Engineer: A tyrosine on a helix of XisI, a protein from an unclassified Limnothrix, meets a tyrosine of our nanobody in the starting model.

The target is: MAGDVNFRQAIQTVFQRYVGLARTDRGVELIAVCDGETGNYLLMNVGWSGRDRIHSVVVHLRAIGEQIRVEWNGTDTLIDDLIELGLREEDFVPASARSPLSAIAG

The starting nanobody is: QVKLEESGGGLVQAGGSLRLSCAASGSTKSIYNYGWFRQAPGKEREFVADIKSFDLLAYYADSVKGRFTIYRDNYKNTVYLQMNSLKPEDTAVYYCNAIRSRDGEDYWGQGTQVTVSS

Folding the sequences together gives this model.
């Protein structure tokens, strides 16, 4: 199967859209951390709501070979938005479920 | 297309409570953000509250903080606005809003009237 569709570019595009739609003047920032060298792509809430520290992962994707492992997806929109940009549903694999410590698959 | 339908408005005494509902239908998985806006007669439509579709982070206009709460149900297709300690100045038509994730396009409901009597 040919085809490393440009996962990095698609992921960065969707993350930039989400960051652009976020309101930044409310004390909490939505930030994208895209590291193509390790294949890690994160979307995070960072900031303060009143006295409460907000520091949480909204999305964590890992590009591994020809697939994207969905380590965390807190959105309803991410996968469909990526497919719109040319990815296929079969490009995505779920994170390992509640697996034993020794059971990691790539 | 997304369709938004508000309900739950009505007449209430000052100090009372109402819960507004916004049922979303159609391509609702495309929605990034839900919000409530209001428009009193002769005034501009103003922001009340919003919530991201992907978390519980909500934002409120200063005039409603501590009195109103926006939240979504388990289906994520209905957004609520719990309005407590209502004041006459809360009287307005309340509109549900949704923002599409791919391009930021807005969708609006038809509105529901809230009237708070002194």
């Amino acid at each position: 199967m040919a085809g490393d569709v440009n996962f990095r570019q698609a992921i960065q595009t969707v993350f930039q859209r989400y960051v652009g739609l976020a309101r930044t003047d409310r004390g909490v920032e939505l930030i994208a951390v895209c590291d193509g060298e390790t294949g890690n792509y994160l979307l995070m809430n960072v900031g303060w709501s009143g006295r409460d520290r907000i520091h949480s992962v909204v999305v964590h994707l890992r590009a591994i070979g020809e697939q994207i492992r969905v380590e965390w997806n807190g959105t309803d929109t991410l996968i469909d938005d990526l497919i719109e940009l040319g990815l296929r549903e079969e490009d995505f694999v779920p994170a390992s479920a509640r697996s034993p410590l020794s059971a990691i698959a790539g | 297309q997304v369709k938004l339908e508000e309900s739950g408005g009505g007449l209430v005494q000052a100090g009372g409570s109402l819960r507004l509902s916004c049922a979303a239908s159609g391509s609702t998985k495309s929605i990034y953000n839900y919000g409530w806006f209001r428009q009193a007669p002769g005034k501009e439509r103003e922001f009340v509250a919003d919530i991201k579709s992907f978390d519980l982070l909500a934002y409120y206009a200063d005039s409603v903080k501590g009195r109103f709460t926006i939240y979504r149900d388990n289906y994520k297709n209905t957004v609520y606005l719990q309005m407590n300690s209502l004041k006459p100045e809360d009287t307005a038509v309340y509109y549900c809003n949704a923002i599409r994730s791919r391009d930021g396009e807005d969708y609006w409901g038809q509105g529901t009237q809230v009237t708070v009597s002194s």

Analyst: Every structure and binding outcome here is predicted, and none is measured. Numbering runs sequentially along each chain, with no antibody scheme. Mutations are always in the binder, and each mutant is compared with the parent sequence, the best design so far.

Engineer: Take Ser30→Leu, Tyr32→Gln, Leu57→Asn and Gly104→Ser. In CDR1, Tyr32 packs against the target's Tyr18 and Leu21 and hydrogen-bonds to Tyr18's backbone, while Ser30 grazes Thr77. CDR2's Leu57 rests on Asn45 and Ile54, and CDR3's Gly104 brushes Leu21. How does the interaction change?

Analyst: It is predicted to be greatly diminished, with no reliable pose. Replacing two greasy contact residues with polar amides may be costly, but no mutation is isolated.

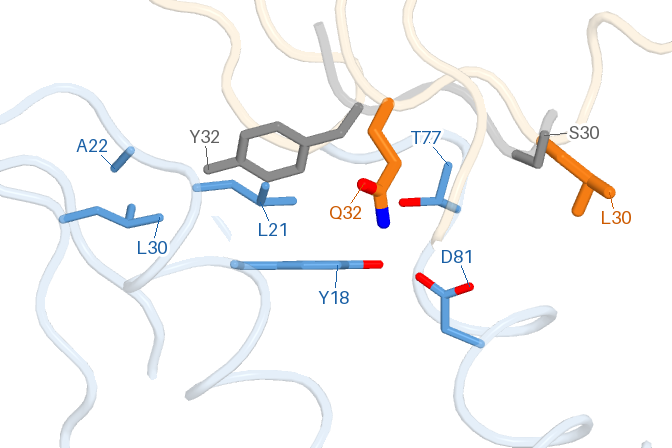
Tyr32→Gln and Ser30→Leu near the target's Tyr18, Leu21 and Thr77, with old side chains gray, new ones orange and target residues blue. Each close-up shows one of several predicted models, with close polar atoms joined by dashes; the description keeps to bonds found in a majority of the models.

Engineer: Ile31 skims the target's Thr77, and Arg102 in CDR3 forms a salt bridge with Glu84. Can Ile31→Leu with Arg102→Asp out-bind the parent sequence?

Analyst: No, it is predicted to fall short, and its placement is uncertain. Aspartate would face a like charge at Glu84, a plausible cause.

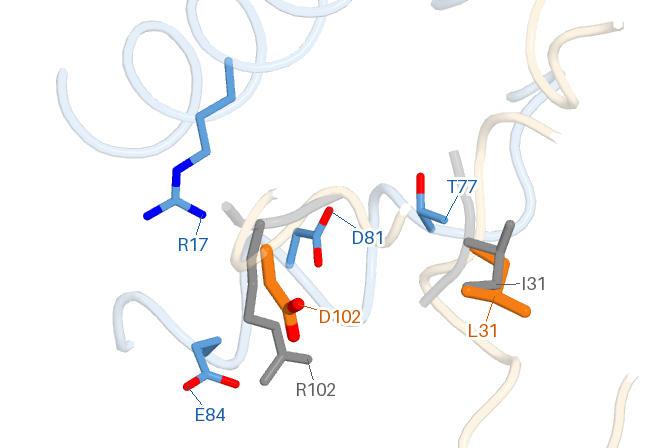
Arg102→Asp and Ile31→Leu, laid onto the parent's pose, near the target's Thr77 and Glu84.

Engineer: Phe54 in CDR2 lies against the target's Val58 and Thr75. Ser101 contacts Tyr18 and Thr77 and hydrogen-bonds to Asp81. Following Ile31→Asn, Tyr32→Phe, Phe54→Leu and Ser101→Arg, how does binding compare?

Analyst: It is predicted to be far worse, and no convincing complex emerges. Arginine might crowd the serine's spot, though the blame could lie elsewhere.

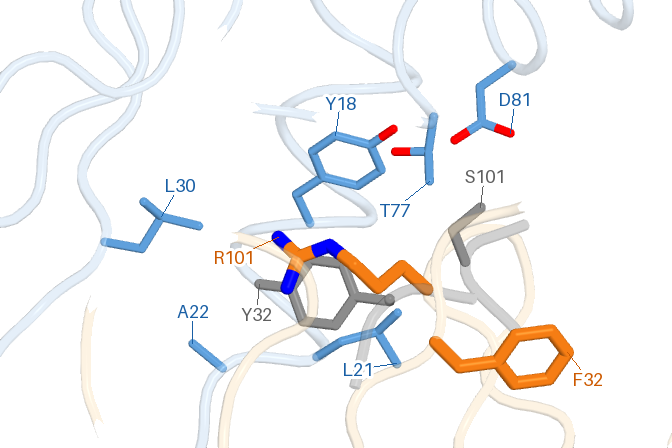
Ser101→Arg and Tyr32→Phe beside the target's Tyr18, Leu21 and Asp81.

Engineer: Lys29 in CDR1 lightly touches the target's Asp76, Thr77 and Asp80. What do Lys29→Thr and Arg102→Lys, at the Glu84 bridge, do to the interaction?

Analyst: The prediction is that they weaken it. Lys102 keeps the bridge and adds a backbone hydrogen bond to the target's Arg17, while Thr29 only grazes Asp76 and Thr77. Losing a positive charge near the aspartates may be the cost.

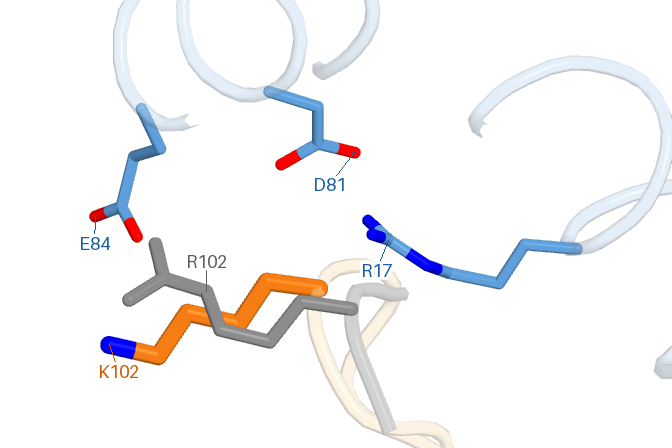
Arg102→Lys with the target's Arg17, Asp81 and Glu84.

Engineer: Can Tyr32→Phe alone, where the tyrosine meets the target's Tyr18 and Leu21, beat the parent sequence?

Analyst: Yes, by a large predicted margin, and it becomes the parent sequence. The hydrogen bond goes, but the ring keeps both packing partners and adds Ala22. The binder's Arg102 also gains a backbone hydrogen bond to Arg17. Without a hydroxyl to accommodate, the ring probably settles better against this nonpolar helix face.

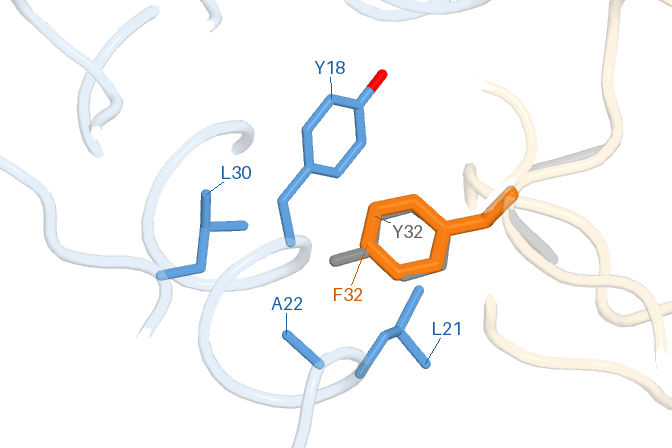
Tyr32→Phe against the target's Tyr18, Leu21 and Ala22.

Engineer: In CDR2, Ser53 has no steady contact and Tyr59 leans on the target's Arg26. After Ser53→Thr and Tyr59→Leu, how does the binder compare?

Analyst: It is expected to bind much worse. Thr53 still has no stable partner, while Leu59 and the binder's framework Phe47 pack on Arg26. Leucine may support the flat end of an arginine less well than a ring does.

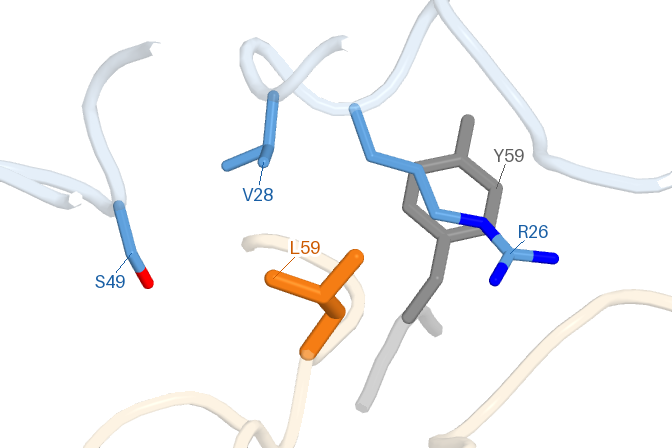
Tyr59→Leu near the target's Arg26, Val28 and Ser49.

Engineer: How does Tyr59→Leu by itself, replacing that ring on Arg26, alter the interaction?

Analyst: It sharply diminishes it in the prediction. Leu59 now contacts the target's Val28 instead. In this parent sequence, removing the tyrosine is enough to cause a large loss.

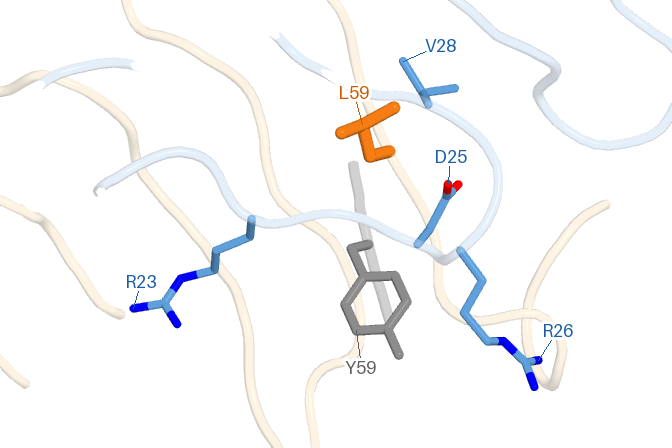
Tyr59→Leu among the target's Arg23, Arg26 and Val28.

Engineer: Now combine Ser53→Thr, Leu56→Met, Leu57→Pro and Tyr59→Leu. Leu56 has no lasting contact, and Leu57 sits on the target's Asn45 and Ile54. Can this mutant out-bind the parent sequence?

Analyst: Yes, it is predicted to, and all four carry forward. Met56 reaches the target's Val28, Leu30 and Asn45, and Pro57 covers Val28, Ser49 and Ile54. Leu59 moves to Arg23, and Thr53 brushes Gly74 and Asp76. The binder's Lys52 gains a hydrogen bond to Arg23's backbone, and its Asp55 now bonds to Asn45 through the backbone rather than the side chain.

Since the other two mutations fare badly as a pair, Met56, Pro57 or both make the difference, perhaps by reshaping CDR2 to fit the target's strands.

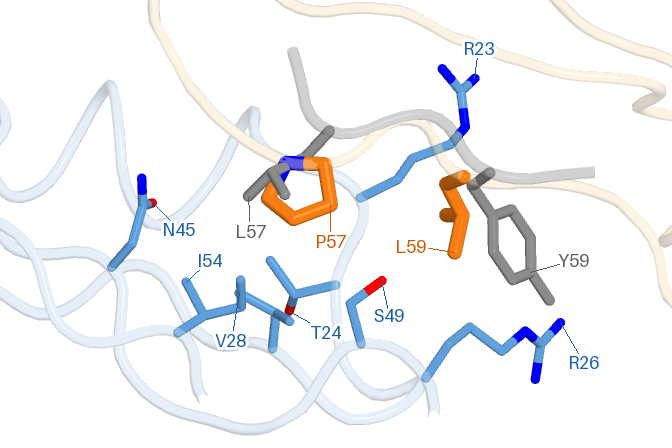
Leu57→Pro and Tyr59→Leu with the target's Arg23, Val28, Ser49 and Ile54.

Engineer: Phe54 now packs on the target's Leu30, Val58 and Thr75, next to Asp55's bond to Asn45. Ile31 grazes Thr77, and Asn33 has no steady partner. How does binding compare following Ile31→Lys, Asn33→Gly, Phe54→Tyr and Asp55→Pro?

Analyst: The modelled binding is far worse, with no dependable pose. Tyrosine could bury a hydroxyl among nonpolar groups, and proline cannot donate a backbone hydrogen bond, but either explanation is conjecture.

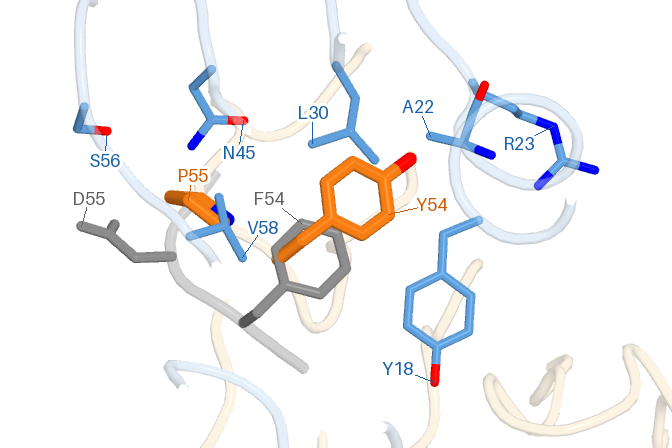
Phe54→Tyr and Asp55→Pro, laid onto the parent's pose, near the target's Leu30, Asn45 and Val58.

Engineer: Consider Phe32→Thr, Lys52→His, Leu59→Gln and Ser101→Leu. Phe32 and Ser101 share the target's Tyr18, Lys52 holds Ala22 and Arg23's backbone, and Leu59 rests on Arg23. What happens to the interaction?

Analyst: It is predicted to weaken greatly, and the binder finds no clear placement. Several contact residues change at once, so the cost cannot be assigned.

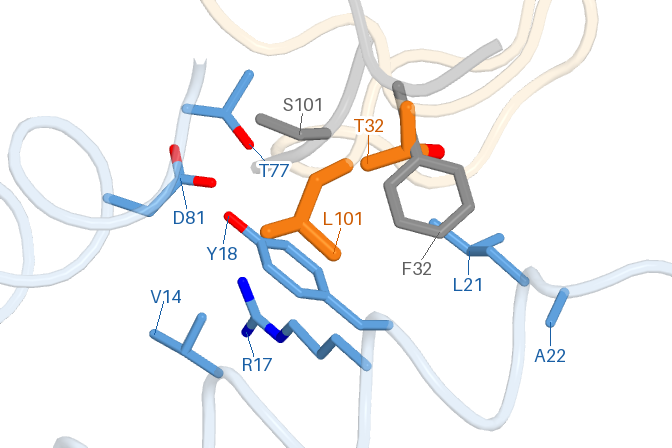
Ser101→Leu and Phe32→Thr beside the target's Tyr18, Leu21 and Asp81.

Engineer: Can Ser101→Asn alone, at the serine touching the target's Tyr18, Thr77 and Asp81, do better than the parent sequence?

Analyst: No, it falls far short in the prediction. Asn101 packs on and hydrogen-bonds to Thr77 but loses Asp81 and Tyr18. Other contacts shift: the binder's Phe32 leaves Tyr18 as its Phe54 arrives there. This spot seems sized for serine, so a larger side chain may displace the binder.

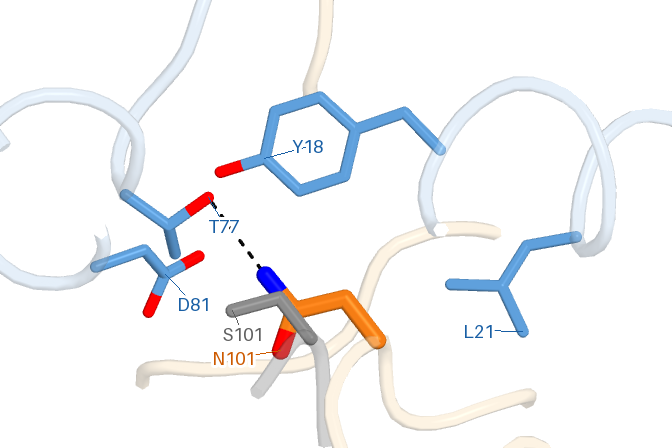
Ser101→Asn among the target's Tyr18, Thr77 and Asp81.

Engineer: Lys29 now packs against the target's Asp76, and Thr53 skims Gly74 and Asp76. With Lys29→Tyr and Thr53→Asn, how does the binder compare?

Analyst: Much worse binding is predicted, without a trustworthy pose. Again a positive charge disappears beside Asp76, which may matter, though Asn53 could contribute.

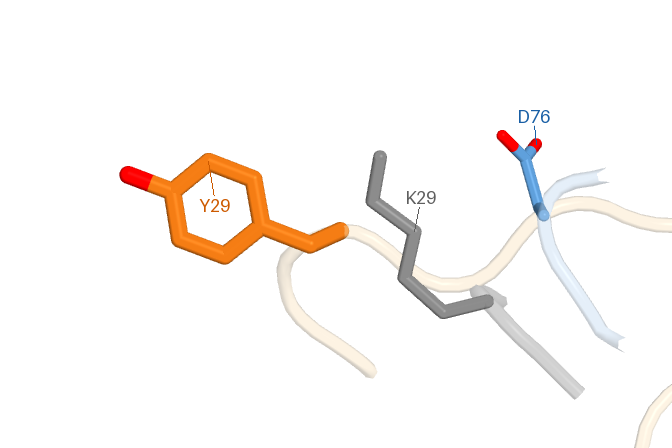
Lys29→Tyr, laid onto the parent's pose, by the target's Asp76.

Engineer: Asp50 in CDR2 forms a salt bridge with the target's Arg23, which Leu59 also contacts. Ser30 brushes Thr77, and Asn33 lacks a regular partner. How do Ser30→Thr, Asn33→Asp, Asp50→Asn and Leu59→Asp alter the interaction?

Analyst: The computed interaction is greatly diminished. Thr30 and Asp33 change little in their contacts, but Asn50 loses Arg23, Asp59 moves to Arg26, and the binder's Lys52 loses its bond to Arg23's backbone. Releasing Arg23 probably outweighs the new contacts between the binder's Thr53 and the target's Asp76.

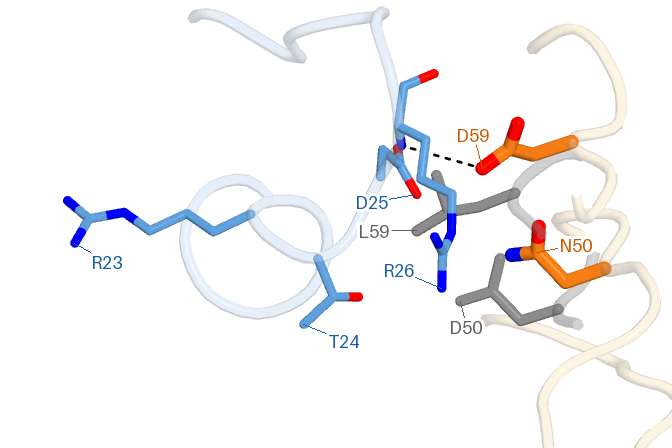
Leu59→Asp and Asp50→Asn along the target's loop from Arg23 to Arg26.

Engineer: Ser30 and Ile31 both graze the target's Thr77, while Asp55 and Arg102 bond through their backbones to Asn45 and Arg17. Can Ser30→Asp, Ile31→Ser, Asp55→Glu and Arg102→Asn together out-bind the parent sequence?

Analyst: No, they are predicted to fall well short, leaving the pose unresolved. A more negative binder may suit the target's acidic residues poorly.

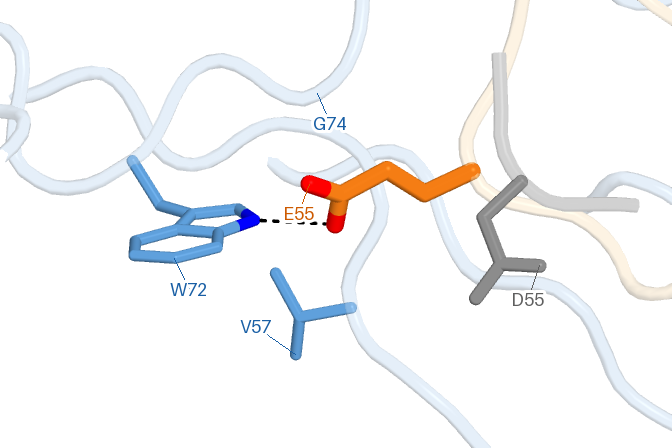
Asp55→Glu near the target's Val57, Trp72 and Gly74.

Engineer: Following Lys29→Arg and Asn33→Ser, how does binding compare? Lys29 rests on the target's Asp76, and Asn33 makes no steady contact.

Analyst: It is predicted to be better, and this becomes the parent sequence. Arg29 keeps the packing and adds a salt bridge to Asp76, while Ser33 remains without a partner. The bridge is the likelier reason, although Ser33 could help indirectly.

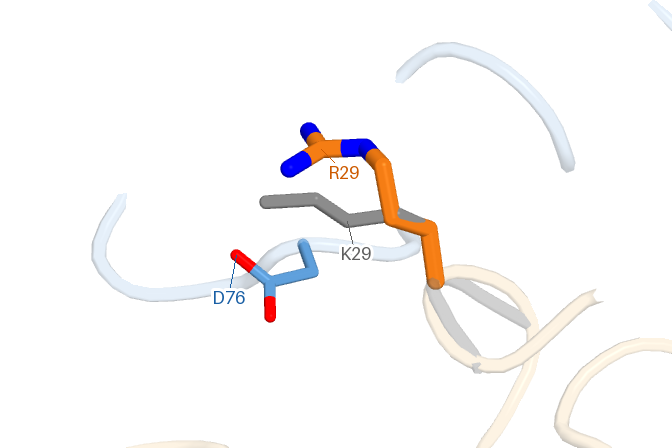
Lys29→Arg beside the target's Asp76.

Engineer: Arg29 bridges to the target's Asp76, and Lys52 holds Ala22 and Arg23's backbone. Ser30 and Thr53 lightly touch Thr77 and Gly74, respectively. What do Arg29→Lys, Ser30→Met, Lys52→Glu and Thr53→Lys do to the interaction?

Analyst: They are expected to weaken it greatly. Lys53 takes over the Asp76 bridge, but Lys29, Met30 and Glu52 make only glancing contacts. The binder's Ile99 also leaves Leu21, and its Ser101 stops packing on Tyr18. A relocated bridge apparently cannot offset those losses.

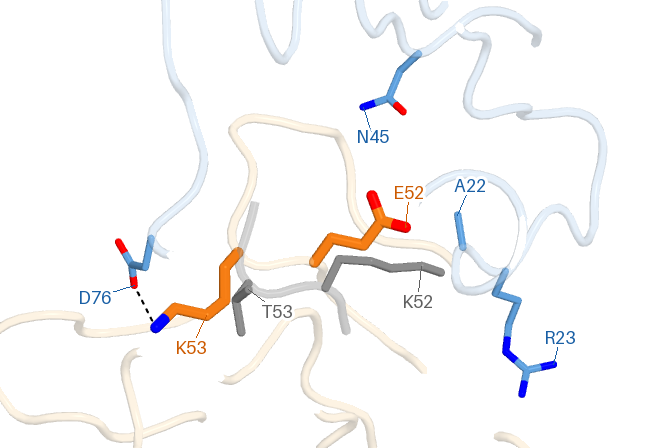
Lys52→Glu and Thr53→Lys with the target's Ala22, Arg23 and Asp76.

Engineer: Which design is best overall?

Analyst: The one carrying Lys29→Arg, Tyr32→Phe, Asn33→Ser, Ser53→Thr, Leu56→Met, Leu57→Pro and Tyr59→Leu. It is predicted to bind far better than the start, with a confidently modelled interface.

Its sequence is: QVKLEESGGGLVQAGGSLRLSCAASGSTRSIFSYGWFRQAPGKEREFVADIKTFDMPALYADSVKGRFTIYRDNYKNTVYLQMNSLKPEDTAVYYCNAIRSRDGEDYWGQGTQVTVSS

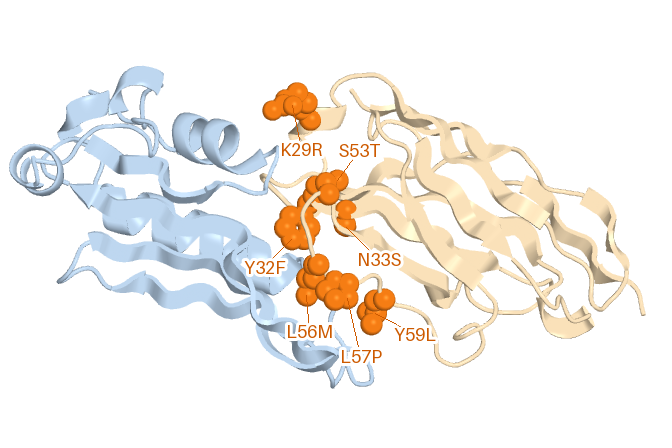
The final complex, with the target pale blue, the binder pale orange and side chains that differ from the start as orange spheres.

Engineer: So what does this target want from a binder?

Analyst: The predictions favor phenylalanine at binder position 32, against the target's Tyr18, Leu21 and Ala22, and a small serine at 101, bonding to Asp81. Single mutations support both. Grouped mutations suggest arginine at 29 for the target's Asp76, with Asp50 and Lys52 holding its Arg23. They also favor nonpolar Phe54, Met56 and Pro57 in CDR2, against the target's strands.

They disfavor larger residues at 101, polar side chains at 32, and removing positive charge near the target's Asp76 or Glu84. Avoid treating position 59 in isolation: leucine there is favored only in the mutants that also carry Met56 and Pro57.